The target is a YdhG-like domain-containing protein from Flavobacteriia.

Target sequence: MVNKTQPNNEPVVTYLNTIEPQQKRQDCLRLLEIMEDVMGEKARMWGDMIGVGTYHYKYETGREGDFFIIGFAPRSKNISIYATAYNEQLDKKKADLGKVKLGKSCIYINKLSDISEDKLRVVLKESIIINKERYP

Starting antibody Fv, numbered sequentially along each chain: VH: QVQLVQSGAELKKPGASVKLSCKASGYTSPNLSISWVKQATGQGLEWIGEINPPLGDTYYNEKFKGRATLTADKSTSTAYMELRSLRSEDSAVYFCARTDELTDSSIWGTGTTVTVSS VL: DIQMTQSPSSLSASVGDRVTITCKASDHTNYPVAWYQQKPGQAPRLLISGDGELETGVPSRFSGSGTGKDYTLTISSLQPEDFATYYCQQLYRYSWTFGGGTKVEIK

A model of the two together, with the target as the first chain:
Amino acid sequence: MVNKTQPNNEPVVTYLNTIEPQQKRQDCLRLLEIMEDVMGEKARMWGDMIGVGTYHYKYETGREGDFFIIGFAPRSKNISIYATAYNEQLDKKKADLGKVKLGKSCIYINKLSDISEDKLRVVLKESIIINKERYP
Amino acid sequence: QVQLVQSGAELKKPGASVKLSCKASGYTSPNLSISWVKQATGQGLEWIGEINPPLGDTYYNEKFKGRATLTADKSTSTAYMELRSLRSEDSAVYFCARTDELTDSSIWGTGTTVTVSS
Amino acid sequence: DIQMTQSPSSLSASVGDRVTITCKASDHTNYPVAWYQQKPGQAPRLLISGDGELETGVPSRFSGSGTGKDYTLTISSLQPEDFATYYCQQLYRYSWTFGGGTKVEIK
Repeated sequence: MVNKTQPNNEPVVTYLNTIEPQQKRQDCLRLLEIMEDVMGEKARMWGDMIGVGTYHYKYETGREGDFFIIGFAPRSKNISIYATAYNEQLDKKKADLGKVKLGKSCIYINKLSDISEDKLRVVLKESIIINKERYP
Repeated sequence: QVQLVQSGAELKKPGASVKLSCKASGYTSPNLSISWVKQATGQGLEWIGEINPPLGDTYYNEKFKGRATLTADKSTSTAYMELRSLRSEDSAVYFCARTDELTDSSIWGTGTTVTVSS
Repeated sequence: DIQMTQSPSSLSASVGDRVTITCKASDHTNYPVAWYQQKPGQAPRLLISGDGELETGVPSRFSGSGTGKDYTLTISSLQPEDFATYYCQQLYRYSWTFGGGTKVEIK
């Protein structure tokens, strides 16, 4: 039985080139570059989200599936950045990125220039490490 | 579609304990967080705590630490909230709510009424 | 501890009115604010998620805004089905904080 959340065949760059306004589109293309560089892999579309890397989960209920390790999605009012691993140390680093709002597992930004790209790379790398330790 | 099914109404005496259940179904992401919220009649909403049933992480409102215990049955993905040493002011509707970790959207159960009377 | 002071506690309005409800956070934080509607005997219904988006099926007459410690829910043209109690919520990974609520009543 196939997992509900899977990558699809829509090209990421084709989708991102539809994003308005130009500033948001440029920010998303830059985020794509950063995340592919950090992960060492090409991104794929996951529904309306852009994800890089893949891990497999299986719970005692028998529920299992694949999901992306890091990613982002353009939203109407912001950009959601998915560094989905969390702990207290990582949460402090997320808060130190710049002008952000922090959800449960996401980081919300209005524009990429509101945060430090160098600090974002650190947060993404640590999220990948935690994820790989949790899902070997 | 995500759905939350909560256990039925409870009538308890002061000093007793109650254990409420919340079963989530319909999953779109790997991790699920279940929060518990109290609403006494005619009152506002008060967060009790949260559990991640697949991973077991828990967080508590300080006001409920020591009296509330959140647990989960990982084989059924059922979350539980146990409240001990019940008092009349614990009479309330208790909701569970699931938050999607990718959107911060939430879906709420219909609530379980707990009545504490002598 | 973050506290959310919601005002007014109640208001009376007519169909078609513009309604504004405010929440003030006790401290400046990086955590988003969500808005809920609750009708008697029902669970709270999410209107505006912490990421600032309208939930699916929520009419566009609802909008949220905020800067610093001050957050606002606006109903641009009140409809009969909008008479309810509204709550703000600050979302923090390790705790949730709700405002005290605003009851919107028909005039």

Nothing here is measured: every structure and every effect on binding is a model's prediction.

The first mutant, light-chain Y31D, is a probable impairment to binding. The tyrosine in CDR-L1 rests against target L102, whereas aspartate only grazes target K101 and L102. A short, charged side chain is presumably a poor substitute for an aromatic ring beside leucine. The starting design remains the incumbent, the design on which the next change is made.

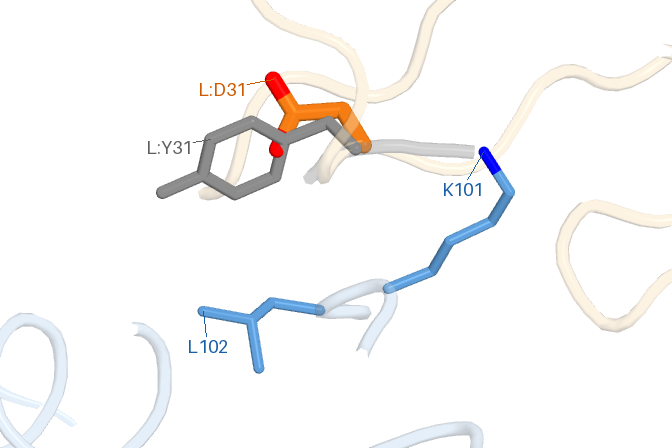
Light-chain Y31D, with the old side chain in gray, the new one in orange and target K101 and L102 in blue. The close-ups each come from a single predicted structure, whose polar contacts are dashed; a bond that most other predictions lack is treated as absent in the text.

Heavy-chain N31K is predicted to leave the antibody a stronger binder. This CDR-H1 asparagine has no steady partner, while the longer lysine brushes target Y55, Y59, T84 and S105. Extra reach may help, but such faint contacts do not fully explain the gain, especially as heavy-chain P30 loses its packing against target Y55. The mutant becomes the incumbent.

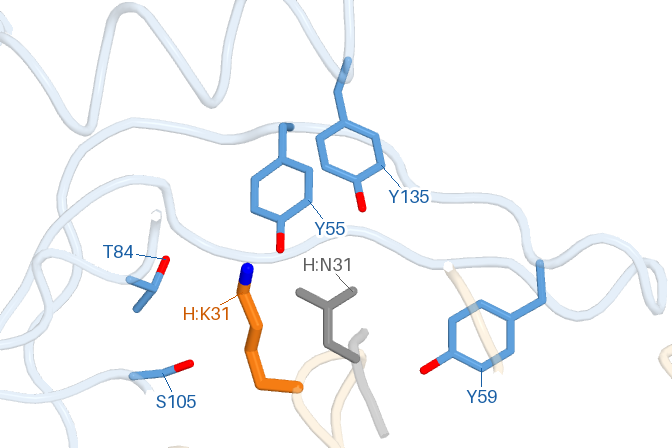
Heavy-chain N31K with target Y55, Y59, T84, S105 and Y135.

The light-chain N30W variant roughly keeps its predicted affinity. Tryptophan preserves the backbone hydrogen bond from this CDR-L1 position to target L102 and adds packing against target A95 and L102. The added bulk brings no clear benefit, perhaps because the backbone bond, which either residue can make, matters more. The incumbent keeps its asparagine.

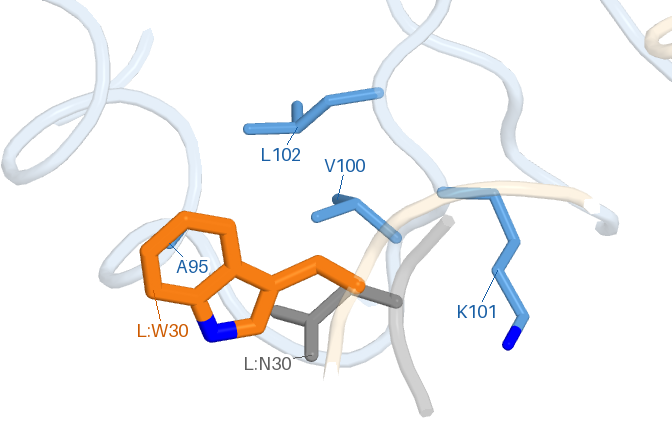
Light-chain N30W with target A95, V100, K101 and L102.

Heavy-chain E101V, in CDR-H3, is modelled as an impairment. Both residues lie against target K104 and bond to target S105 through the backbone, but only glutamate offers a side-chain hydrogen bond to that serine. Valine substitutes nonpolar contact, apparently a poor trade beside a hydroxyl group. Heavy-chain N52 also loses a hydrogen bond to target Y86, and the change is dropped.

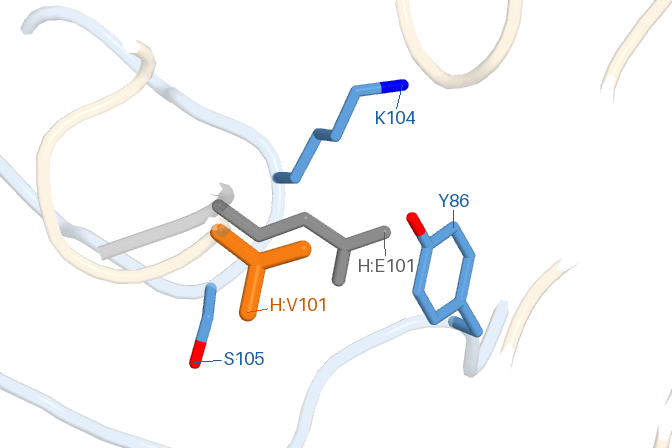
Heavy-chain E101V with target Y86, K104 and S105.

Heavy-chain P54L and light-chain P32V together make the antibody a stronger binder in the model. In CDR-H2, leucine retains proline's contact with target Y59 and extends to target Y135. In CDR-L1, valine keeps the contact with target L102, adds target K101 and Y108, and forms a backbone hydrogen bond with that same leucine. Unlike proline, valine has a backbone NH to donate, which may permit this bond.

Elsewhere, heavy-chain K31 gains a hydrogen bond to target T84, while backbone bonds to target S105 and K101 disappear. Neither change is tested alone, so the credit belongs to the pair, and both enter the incumbent.

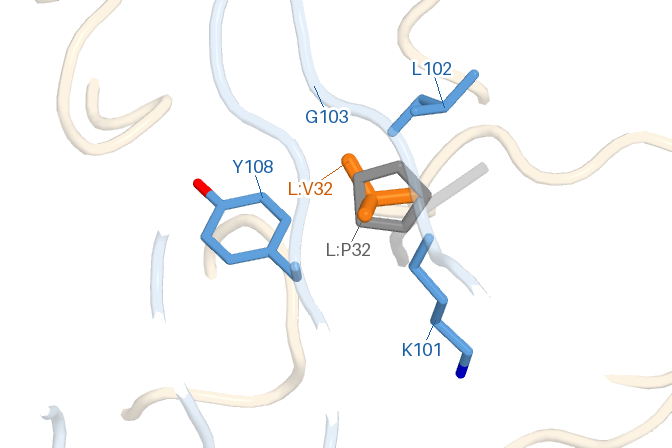
Light-chain P32V with target K101, L102, G103 and Y108.

The heavy-chain L32I variant is expected to keep about the same affinity. Leucine and isoleucine alike only skim target Y59 from CDR-H1, so moving the side chain's branch point probably matters little to the interface. The incumbent stands.

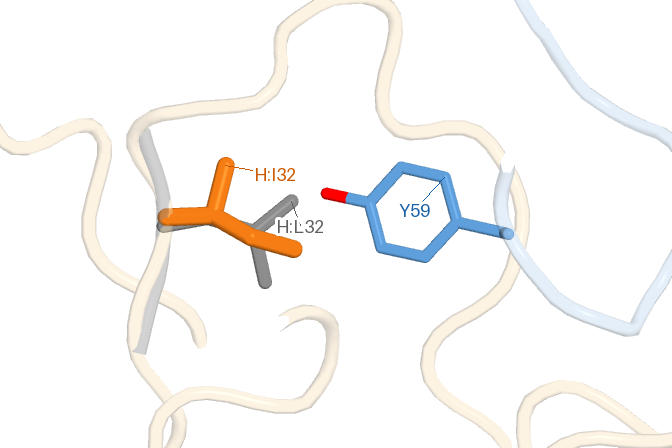
Heavy-chain L32I with target Y59.

Heavy-chain T28R combined with light-chain R93K is a probable wash. In CDR-H1, the new arginine is as marginal as the threonine, making only glancing contact with target Y57. In CDR-L3, the old arginine lies against target Y86 and K104 and hydrogen-bonds to target S105 and the K104 backbone, while lysine scarcely reaches target K104. New contacts elsewhere, including heavy-chain L54 against target Y57, may offset the loss. Neither change is kept.

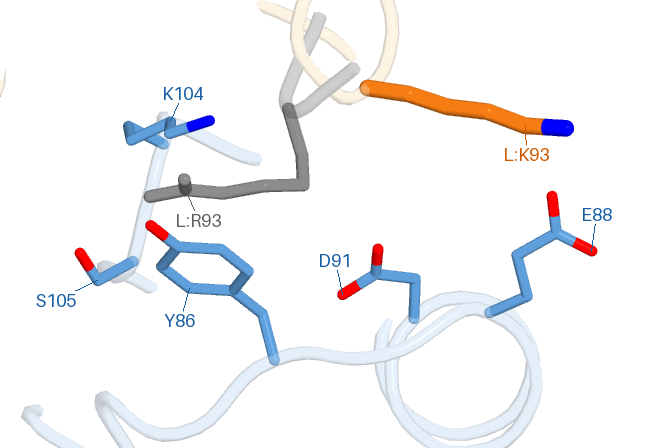
Light-chain R93K with target Y86, E88, D91, K104 and S105.

Heavy-chain L55Q leaves the antibody about as good a binder, by prediction. The CDR-H2 leucine sits against target R134 and Y135. Glutamine holds on to the arginine contact and hydrogen-bonds to the tyrosine instead. Both target side chains have polar and nonpolar parts, which may be why either chemistry serves. Leucine stays in the incumbent.

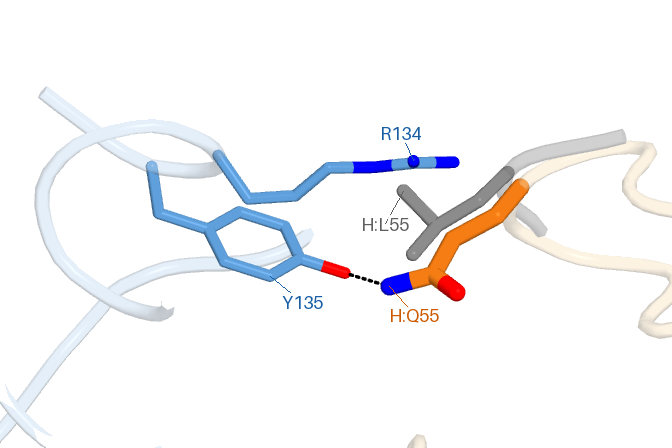
Heavy-chain L55Q with target R134 and Y135.

The heavy-chain K31R variant loses predicted affinity. In the incumbent, this CDR-H1 lysine both touches and hydrogen-bonds to target T84. Arginine abandons that partner for target F67, and heavy-chain P30 loses its own contact with that ring. Heavy-chain D57 also loses its links to target Y86 and R134. Since lysine fares better than both asparagine and arginine, length and positive charge seem insufficient: the shape of the tip probably matters too.

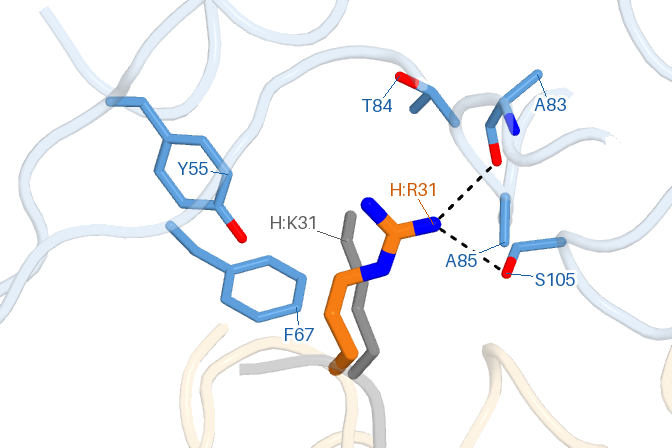
Heavy-chain K31R with target Y55, F67, A83, T84, A85 and S105.

Heavy-chain L102G is computed to be a severe impairment. From CDR-H3, leucine nestles against target M49, F67 and Y82, a hydrophobic patch well suited to it. Glycine has no side chain to cover that surface and makes only faint contact with target Y82, S105 and C106. It may also loosen the loop, as neighbouring heavy-chain E101 loses its hydrogen bond to target S105. The incumbent is unchanged.

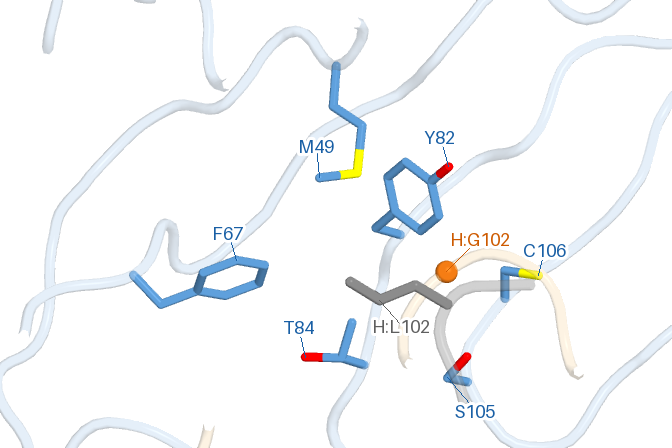
Heavy-chain L102G with target M49, F67, Y82, T84, S105 and C106.

Heavy-chain S29N yields a stronger predicted binder. Serine and asparagine make the same backbone hydrogen bond from CDR-H1 to target Y59, so the position's own contacts do not explain the result. The benefit may be indirect: in CDR-H2, heavy-chain P53 now meets target Y59, and heavy-chain L54 adds target Y57 and K58. The change joins the incumbent.

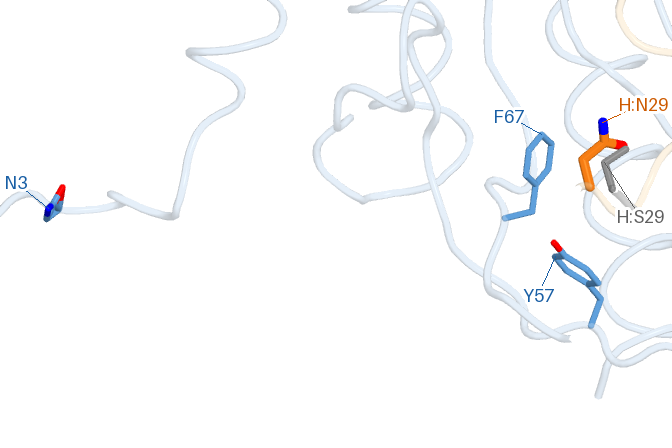
Heavy-chain S29N with target N3, Y57 and F67.

The heavy-chain D104I variant suffers a large loss of modelled affinity. The CDR-H3 aspartate fits against target G103 and hydrogen-bonds to target Y108 and the backbone of target K104. Isoleucine offers only packing against target Y108. Its side chain cannot accept hydrogen bonds, so it probably leaves those polar groups without a partner. Aspartate is retained.

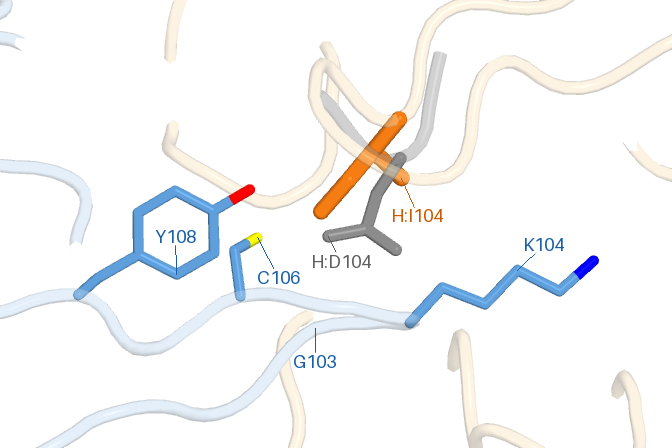
Heavy-chain D104I with target G103, K104, C106 and Y108.

Heavy-chain E50Y, in CDR-H2, is a predicted impairment. Glutamate forms a salt bridge with target K104, while tyrosine merely brushes that lysine and target Y86. The neutral ring apparently cannot make up for the lost charge pairing, and the incumbent keeps glutamate.

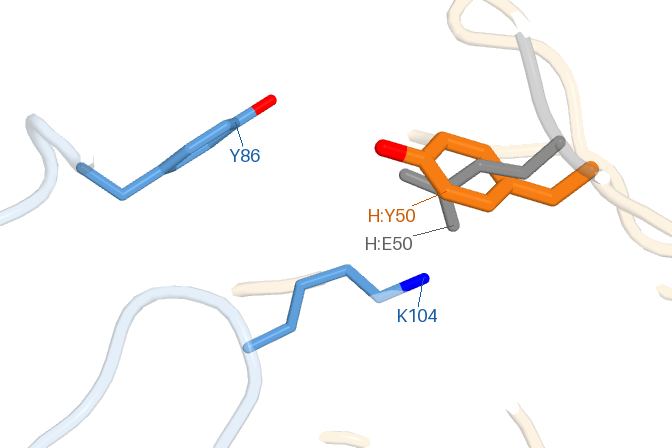
Heavy-chain E50Y with target Y86 and K104.

Heavy-chain T28N is expected to leave the antibody a similarly good binder. Both residues hydrogen-bond to target Y57 through the CDR-H1 backbone, so side-chain identity seems to matter little. This fits the neutral result of the earlier paired mutant with arginine here. The change is not carried forward.

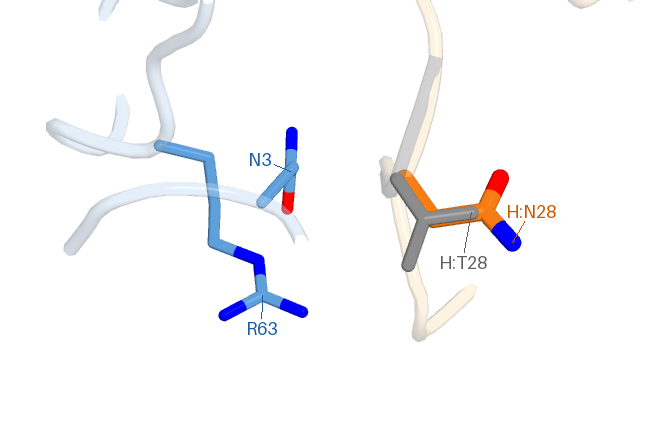
Heavy-chain T28N with target N3 and R63.

The best design overall carries heavy-chain S29N, N31K and P54L with light-chain P32V. It is predicted to bind far better than the starting antibody, and its interface is modelled with confidence.

Final sequence: VH: QVQLVQSGAELKKPGASVKLSCKASGYTNPKLSISWVKQATGQGLEWIGEINPLLGDTYYNEKFKGRATLTADKSTSTAYMELRSLRSEDSAVYFCARTDELTDSSIWGTGTTVTVSS VL: DIQMTQSPSSLSASVGDRVTITCKASDHTNYVVAWYQQKPGQAPRLLISGDGELETGVPSRFSGSGTGKDYTLTISSLQPEDFATYYCQQLYRYSWTFGGGTKVEIK

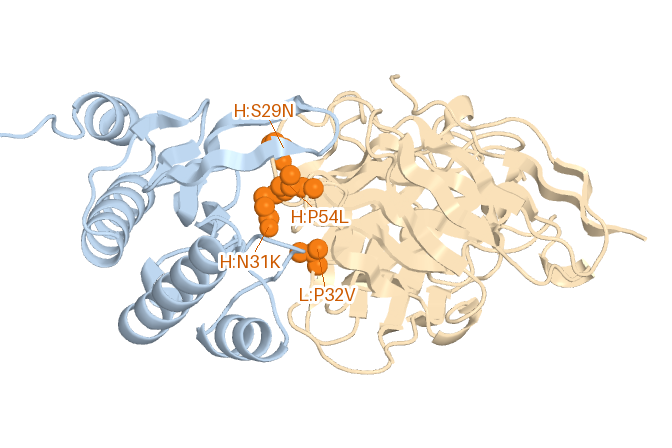
The whole final complex, with the target in pale blue, the antibody in pale orange and the side chains that differ from the start as orange spheres.

Against this target, the predictions favor a CDR-H3 that combines hydrophobic packing with well-placed hydrogen bonds. Heavy-chain L102 covers target M49, F67 and Y82, and heavy-chain D104 bonds to target Y108 and the K104 backbone. The changes tried at these two positions cost the most. Acidic side chains are also preferred at heavy-chain E101, which bonds to target S105, and heavy-chain E50, which pairs with target K104.

Around that core, the model favors lysine at heavy-chain 31 beside target T84, asparagine at heavy-chain 29, and tyrosine at light-chain 31 against target L102. Leucine at heavy-chain 54 and valine at light-chain 32 are jointly preferred to prolines, with wider packing and an added backbone bond. Heavy-chain 28, 32 and 55 and light-chain 30 and 93 tolerate the changes tried, alone or paired, without clear gain.

The predictions argue against uncovering the hydrophobic patch, trading the core's acidic groups for aliphatic or aromatic ones, putting aspartate at light-chain 31, or treating arginine as interchangeable with lysine at heavy-chain 31.